The target is UPF0102 protein CMQ46_13215 from Gammaproteobacteria.

Target sequence: MKPADRRQAGHQLESLAASWLDQQGLQLVQQNFYCRVGEIDLIMMDEDTVVFVEVRFRSRTSFVDPISSINRKKQQRIIKTALYYLQRNKISNSARCRIDVLGISSASAGNYQFEWIKNAIQT

Starting antibody Fv, numbered sequentially along each chain: VH: EVQLVQSGAEVKKPGESLNISCKASGYSLRKSNIAWVRQLPGKGLEWMGIIFLIPNVIRYSPSFQGQVTISADKSISTAYLQWRSLKASDSAVYYCARIHPKNPSLNLWGRGTLVTVSS VL: QSVLTQPPSVSGAPGQRVTISCAGSSSINLEYSDVYWYQQLPGTAPKLLIYGNNKRPSGVPDRFSGSKSGTSASLAITGLQAEDEADYYCQSSDYSTNQLVVFGTGTKVTVL

Folding the sequences together gives this model.
Amino acid sequence: MKPADRRQAGHQLESLAASWLDQQGLQLVQQNFYCRVGEIDLIMMDEDTVVFVEVRFRSRTSFVDPISSINRKKQQRIIKTALYYLQRNKISNSARCRIDVLGISSASAGNYQFEWIKNAIQT
Amino acid sequence: EVQLVQSGAEVKKPGESLNISCKASGYSLRKSNIAWVRQLPGKGLEWMGIIFLIPNVIRYSPSFQGQVTISADKSISTAYLQWRSLKASDSAVYYCARIHPKNPSLNLWGRGTLVTVSS
Amino acid sequence: QSVLTQPPSVSGAPGQRVTISCAGSSSINLEYSDVYWYQQLPGTAPKLLIYGNNKRPSGVPDRFSGSKSGTSASLAITGLQAEDEADYYCQSSDYSTNQLVVFGTGTKVTVL
């Protein structure tokens, strides 16, 4: 699979994640935030809480949960990127935020299973 | 009673600036996100953008990026839609609407502000 | 540009059933996006009529119903009444282009 094909497939899964989380009551603010220190897949609102979401695709044959697939260096990059986002957008010091992980695994006949871990990456 | 109160109709000339407002009444704007929607005469609804008050982020529709400015003043529960220089093609009704906190429906609408730009 | 396509108009006699389709595009797959519907009576602001594909807010008559099948959504009005003469808009999101709100092209319902 070419790198461009993997990137397009990743964007399709991120859009699916946004749609599923919206059905769970979150509101999409932004997809694919990038800065020099890292990237955030989705930025959502849970009422007045800013929710940064890392989307992970995993095989059904894996025993590893979505958060275990994210090494410490990646977790730190996500944290730094989230902090940069808050600073760049001049988010009030009264704002609440958290970092969630959404695992997506394929199931039969084009169906997907979702594992949503709230507050999965803590500072 | 919960409502969105929009500023009154405007008659302007091309090149003039304009600021129209949308005030939340009976509820705090701090917990509500506000979308702006344009309706050209005889045409459909067009989403212009949304302001998320917490994280204080503005998302513009691609068609309106750079064309208008969306802002809010949380202390008086008021959202704004602003033009630096109006065009005749900006003649329309402009609605503000509250985004539902758990889905993207627009569950509370202002009555609209008619803007007429004529030379 | 993201669009949801609706027929420009539909008509029916009082008591009849009319349906309004709402079709996605290459960038909006309605299998994966919820659909919302609005009624706009002449000279008034739009009003939320259907949310989450098929749910009615309090106060909306049960003769209004929404459904979604595959890549298409539909609003049905049964027992058509003169007061139903209005413009109707579907709404969804285009998550591939970060457009949170995308309206349909609108459908005028005429009661004959």

All structures and binding effects described here are computed predictions, not measurements.

## Trial 1: heavy F52L/N56L

Heavy F52L/N56L is predicted to hurt binding badly. In the starting design, our first template, CDR-H2 residue F52 rests against target Q27 and V29, while heavy N56 only grazes target N89. The variant cannot be placed reliably, so there are no new contacts to compare. Losing the aromatic ring is the likelier cause, though neither mutation is tested alone.

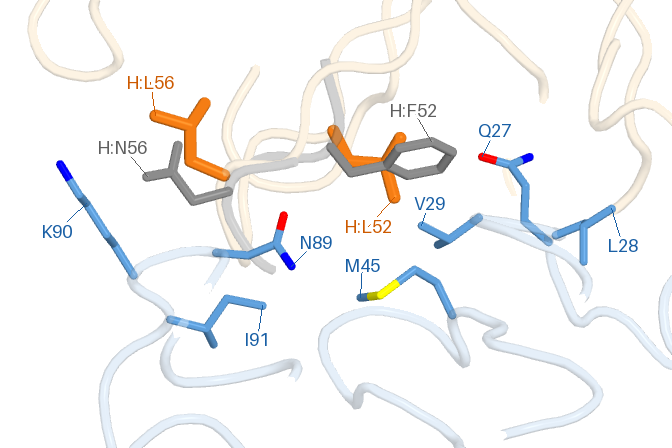
Heavy F52L/N56L near target Q27, V29 and N89, with old side chains gray, new ones orange and target residues blue. The close-ups each come from a single predicted structure, whose polar contacts are dashed; the discussion ignores those that don't recur across predictions.

## Trial 2: heavy P101K, light Y95F

So, heavy P101K with light Y95F versus the template: the variant is predicted to bind much tighter. In CDR-H3, P101 hardly reaches target G25, whereas lysine lies against target E47 and forms a salt bridge with D48, a sensible match for an acidic loop.

In CDR-L3, F95 gives up tyrosine's hydrogen bond to target D22 and its contact with S15, but covers A18, S19, D22 and L28. Light Y32 also loses its backbone hydrogen bond to target S19. Either mutation could drive the gain, and both enter the template.

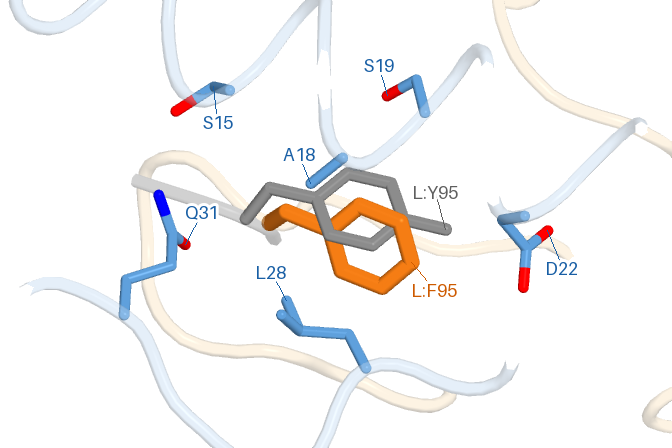
Light Y95F beside target A18, S19, D22 and L28.

## Trial 3: heavy R59K/I99L

Think of heavy R59K/I99L as neutral for predicted binding. The shorter lysine loses R59's hydrogen bond from CDR-H2 to the target V29 backbone, while L99 in CDR-H3 fits closer to target Q27 than isoleucine does. Backbone hydrogen bonds appear elsewhere, to target Q27, S19 and S15. Gains and losses may cancel, and the template stays.

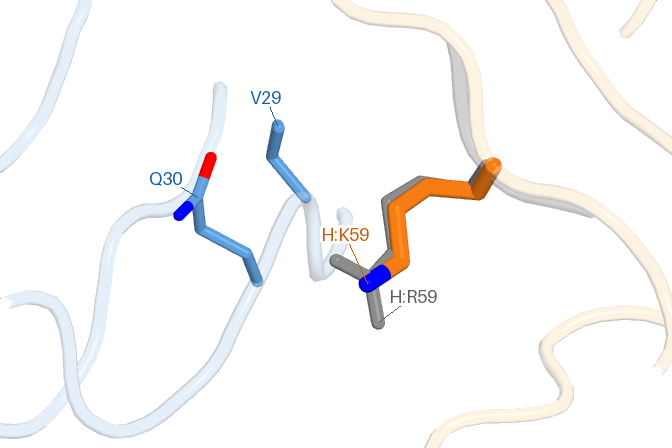
Heavy R59K near target V29 and Q30.

## Trial 4: light Y32F/F95Y

Predicted affinity following light Y32F/F95Y drops sharply relative to the template. Y95 recovers its hydrogen bond to target D22 and adds a backbone one to S15. In CDR-L1, F32 keeps the contact with target L16 and makes a backbone hydrogen bond to S19. Light D34 does lose its hydrogen bond to target Q23, but the contacts don't readily explain so large a drop. Extra hydrogen bonds are no guarantee of improvement.

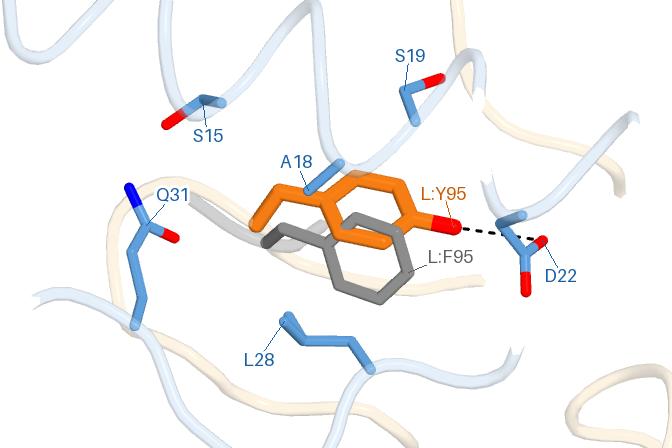
Light F95Y among target S15, S19, D22 and L28.

## Trial 5: light Y32E/F95V

Modelling light Y32E/F95V shows a large loss of binding. The template sets light Y32 against target L16, and light F95 against the same helix and target L28. The variant removes both rings and has no trustworthy bound structure. Valine is probably too small to cover that surface, and glutamate may be a poor neighbor for leucine.

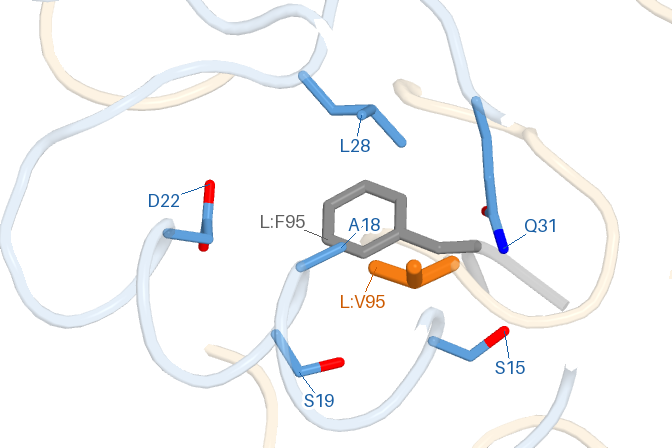
Light F95V with target A18, S19, D22 and L28.

## Trial 6: heavy P104R

Set against the template, heavy P104R is predicted to bind tighter. The CDR-H3 proline contacts target Q27. Arginine keeps that contact, extends along target D22 and G25, hydrogen-bonds to their backbones and forms a salt bridge with D22. A long, positive donor plausibly suits this helix end, where an acidic side chain sits near backbone carbonyls. This mutation earns the credit alone and joins the template.

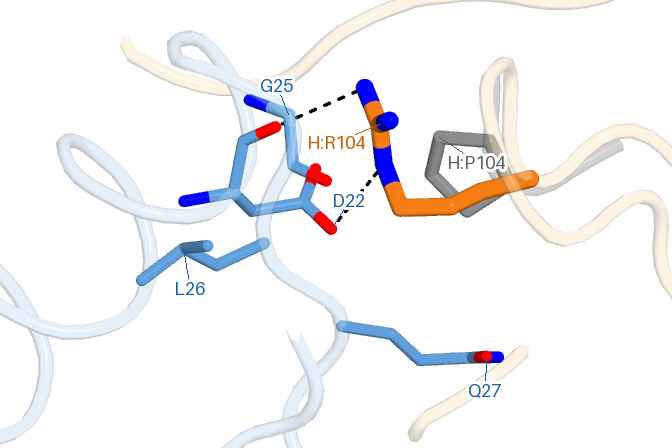
Heavy P104R beside target D22, G25, L26 and Q27.

## Trial 7: heavy R104F, light L100D

Think of heavy R104F with light L100D as a major downgrade to predicted binding. Phenylalanine cannot reproduce arginine's polar bonds around target D22, and it ends up on G110 and N111 as the binder shifts. In CDR-L3, D100 trades leucine's packing against target L28 for a hydrogen bond to Y112. Heavy R59 loses its bond to target V29, and heavy K101 its contact with target E47. Removing a charged anchor and a hydrophobic one together probably unseats the binder.

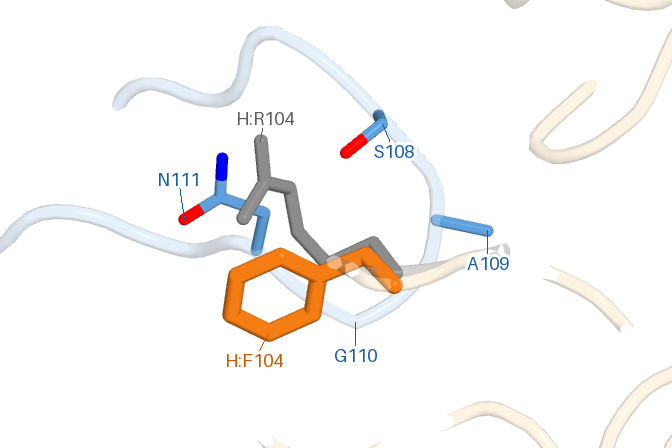
Heavy R104F near target G110 and N111, with the old binder overlaid on the new pose.

## Trial 8: heavy I54L/R59L

With the template as reference, computed affinity decreases following heavy I54L/R59L. In CDR-H2, L54 sits more snugly against target M45 than isoleucine does. L59, however, cannot make arginine's hydrogen bond to the target V29 backbone and no longer leans on Q30. Heavy K101 also loses target E47, and heavy R104 its bond to target G25. These losses seem to outweigh the added packing.

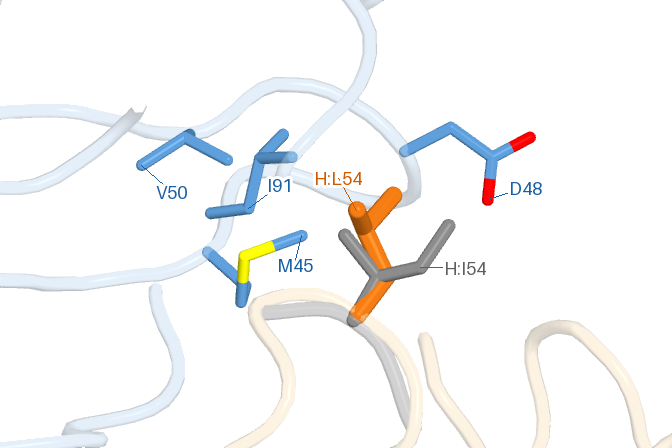
Heavy I54L near target M45, D48, V50 and I91.

## Trial 9: heavy R59S, light F95Q

Heavy R59S with light F95Q hurts modelled binding severely. Serine still hydrogen-bonds to the target V29 backbone, though the Q30 contact goes. Light Q95 retains only target L28, giving up the helix face that phenylalanine covers. The binder shifts, rearranging the CDR-H2 contacts. I suspect the missing ring most, but the two effects can't be separated.

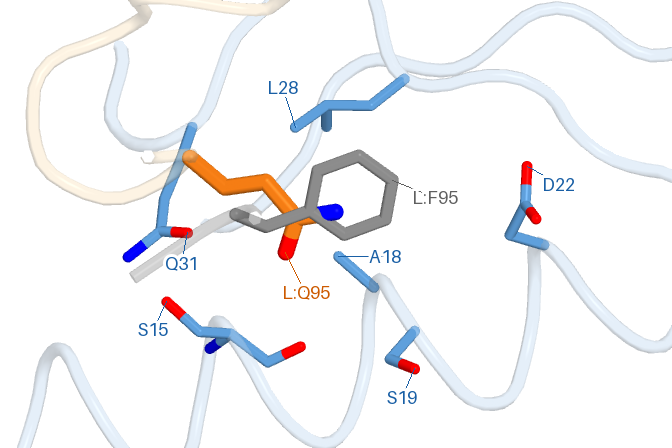
Light F95Q with target A18, S19, D22 and L28.

## Trial 10: heavy V57Q/I99V

So, heavy V57Q/I99V versus the template: they are expected to bind about the same. In CDR-H2, Q57 preserves valine's contact with target V29 and adds a hydrogen bond to N89. Heavy position 99 just brushes target Q27 with either side chain. The new bond may only repay the cost of stripping water from glutamine, and neither mutation is kept.

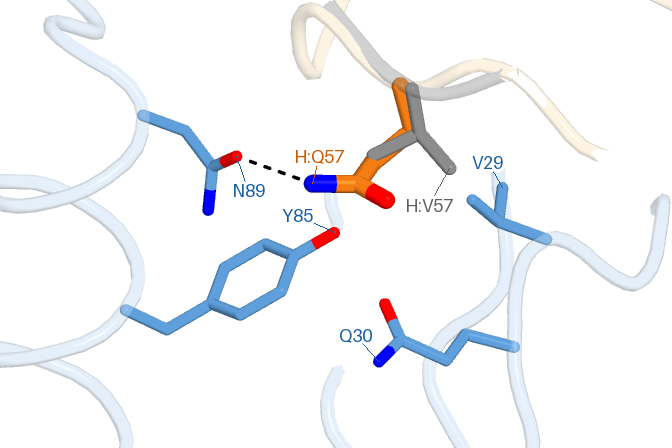
Heavy V57Q near target V29, Y85 and N89.

## Trial 11: light S33W/L100I

Think of light S33W/L100I as a predicted downgrade to binding. S33 in CDR-L1 scarcely meets target Q23, while tryptophan covers target A18, S19, D22 and L28, the patch light F95 occupies in the template. Light I100 loses leucine's contact with target L28 and only skims V29, and heavy R59 loses its backbone partner. The bulky ring may be displacing useful contacts instead of adding to them.

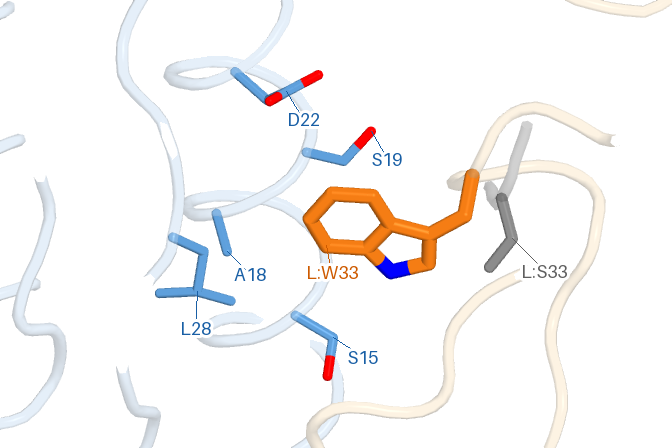
Light S33W by target A18, S19, D22 and L28, with the old binder overlaid on the new pose.

## Trial 12: heavy R104K, light Y32F

Predicted affinity following heavy R104K with light Y32F is roughly maintained, so the template stays. Lysine lacks the salt bridge but still hydrogen-bonds to the target D22 backbone and lies along D22, G25, L26 and Q27. Light F32 contacts target L16 just as tyrosine does. That hydroxyl looks dispensable, which points toward light F95Y as the problem in trial 4.

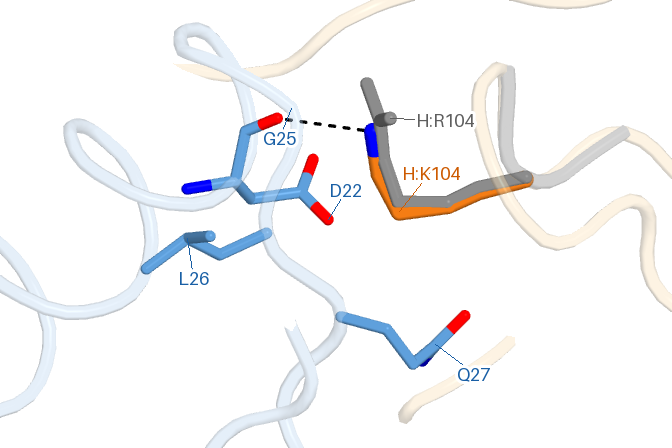
Heavy R104K beside target D22, G25, L26 and Q27.

## Trial 13: heavy F52Q, light S33I

Heavy F52Q with light S33I is computed to weaken binding greatly. Glutamine makes only glancing contacts where the ring sits against target Q27 and V29. Light I33 gains contact with target S19, but heavy R104 loses its packing and backbone bond with target D22, and heavy P55 leaves target Y85. Together with trial 1, this suggests that heavy F52 helps seat the interface.

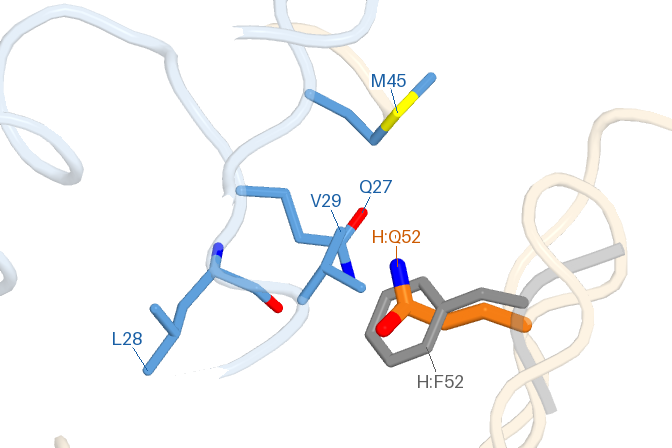
Heavy F52Q near target Q27, L28, V29 and M45.

## Trial 14: heavy P55V, light Y32R

Compared with the template, the variant with heavy P55V and light Y32R is predicted to bind tighter. In CDR-H2, V55 keeps target V29 and I91 and exchanges M45 and Y85 for V50. Nearby, heavy I54 reaches target D48 and heavy N56 hydrogen-bonds to the target K90 backbone, although heavy R104 packs less against target D22.

Light R32 still contacts target L16. Replacing proline may let CDR-H2 settle better on the hydrophobic patch, but the arginine could contribute too. Both mutations enter the template.

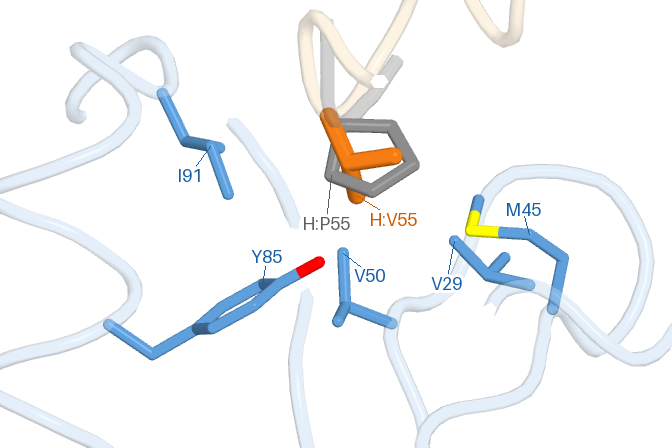
Heavy P55V among target V29, M45, V50, Y85 and I91.

## Trial 15: heavy R104N

Think of heavy R104N as a neutral mutation for predicted binding. Asparagine gives up the salt bridge but hydrogen-bonds to target D22 and the L26 backbone, and stays against Q27. Elsewhere, heavy N33 bonds to target Q27, heavy F52 reaches target L28 and light R32 reaches target Y112, while heavy K101 packs less against target D48. Other contacts can apparently stand in for the charge. The template keeps arginine.

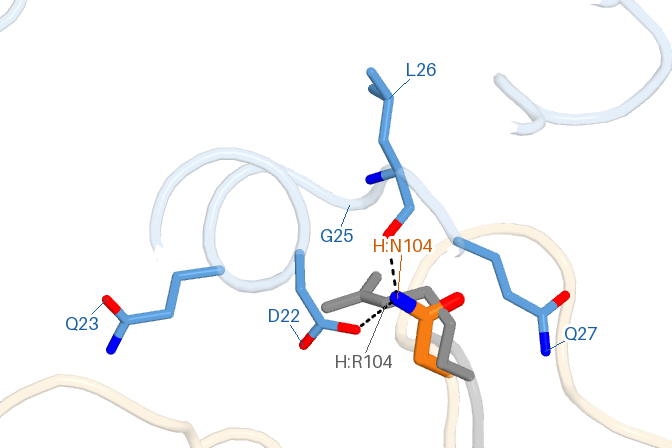
Heavy R104N beside target D22, G25, L26 and Q27.

## The best design and what the predictions favor

The best design carries heavy P55V/P101K/P104R and light Y32R/Y95F, and is predicted to bind far better than the start.

Final sequence: VH: EVQLVQSGAEVKKPGESLNISCKASGYSLRKSNIAWVRQLPGKGLEWMGIIFLIVNVIRYSPSFQGQVTISADKSISTAYLQWRSLKASDSAVYYCARIHKKNRSLNLWGRGTLVTVSS VL: QSVLTQPPSVSGAPGQRVTISCAGSSSINLERSDVYWYQQLPGTAPKLLIYGNNKRPSGVPDRFSGSKSGTSASLAITGLQAEDEADYYCQSSDFSTNQLVVFGTGTKVTVL

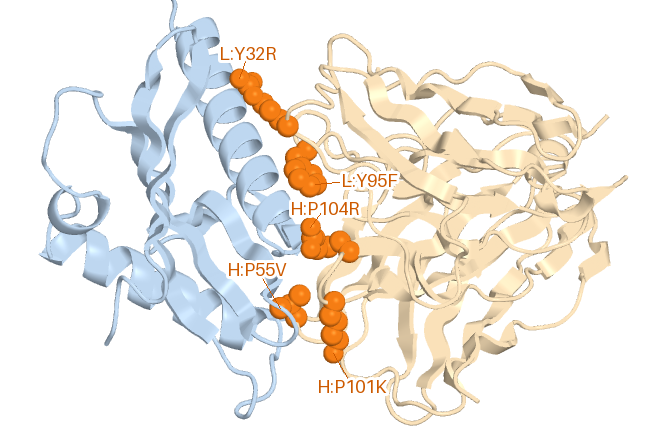
The final complex, with the target pale blue, the binder pale orange and side chains that differ from the start as orange spheres.

The predictions favor a hydrophobic center: heavy F52 against target Q27 and V29, light F95 across target A18, S19, D22 and L28, and light L100 against target L28. Valine at heavy 55 appears to suit target V29, V50 and I91. These preferences are inferred from paired mutations.

Around that center, they favor positive charges and hydrogen-bond donors: lysine at heavy 101 for target E47 and D48, arginine at heavy 59 for the target V29 backbone, and a donor at heavy 104 for target D22. Arginine beats proline at 104, and asparagine, and apparently lysine, do about as well as arginine. Light 32 seems to accept an aromatic ring or arginine against target L16, while the changes tried at heavy 57 and 99 show no net effect.

The modelled results argue against replacing either central phenylalanine, even with tyrosine at light 95. They also argue against hydrophobic residues in place of the donors at heavy 59 and 104, acidic residues at light 32 or 100 beside the target's leucines, and extra bulk at light 33.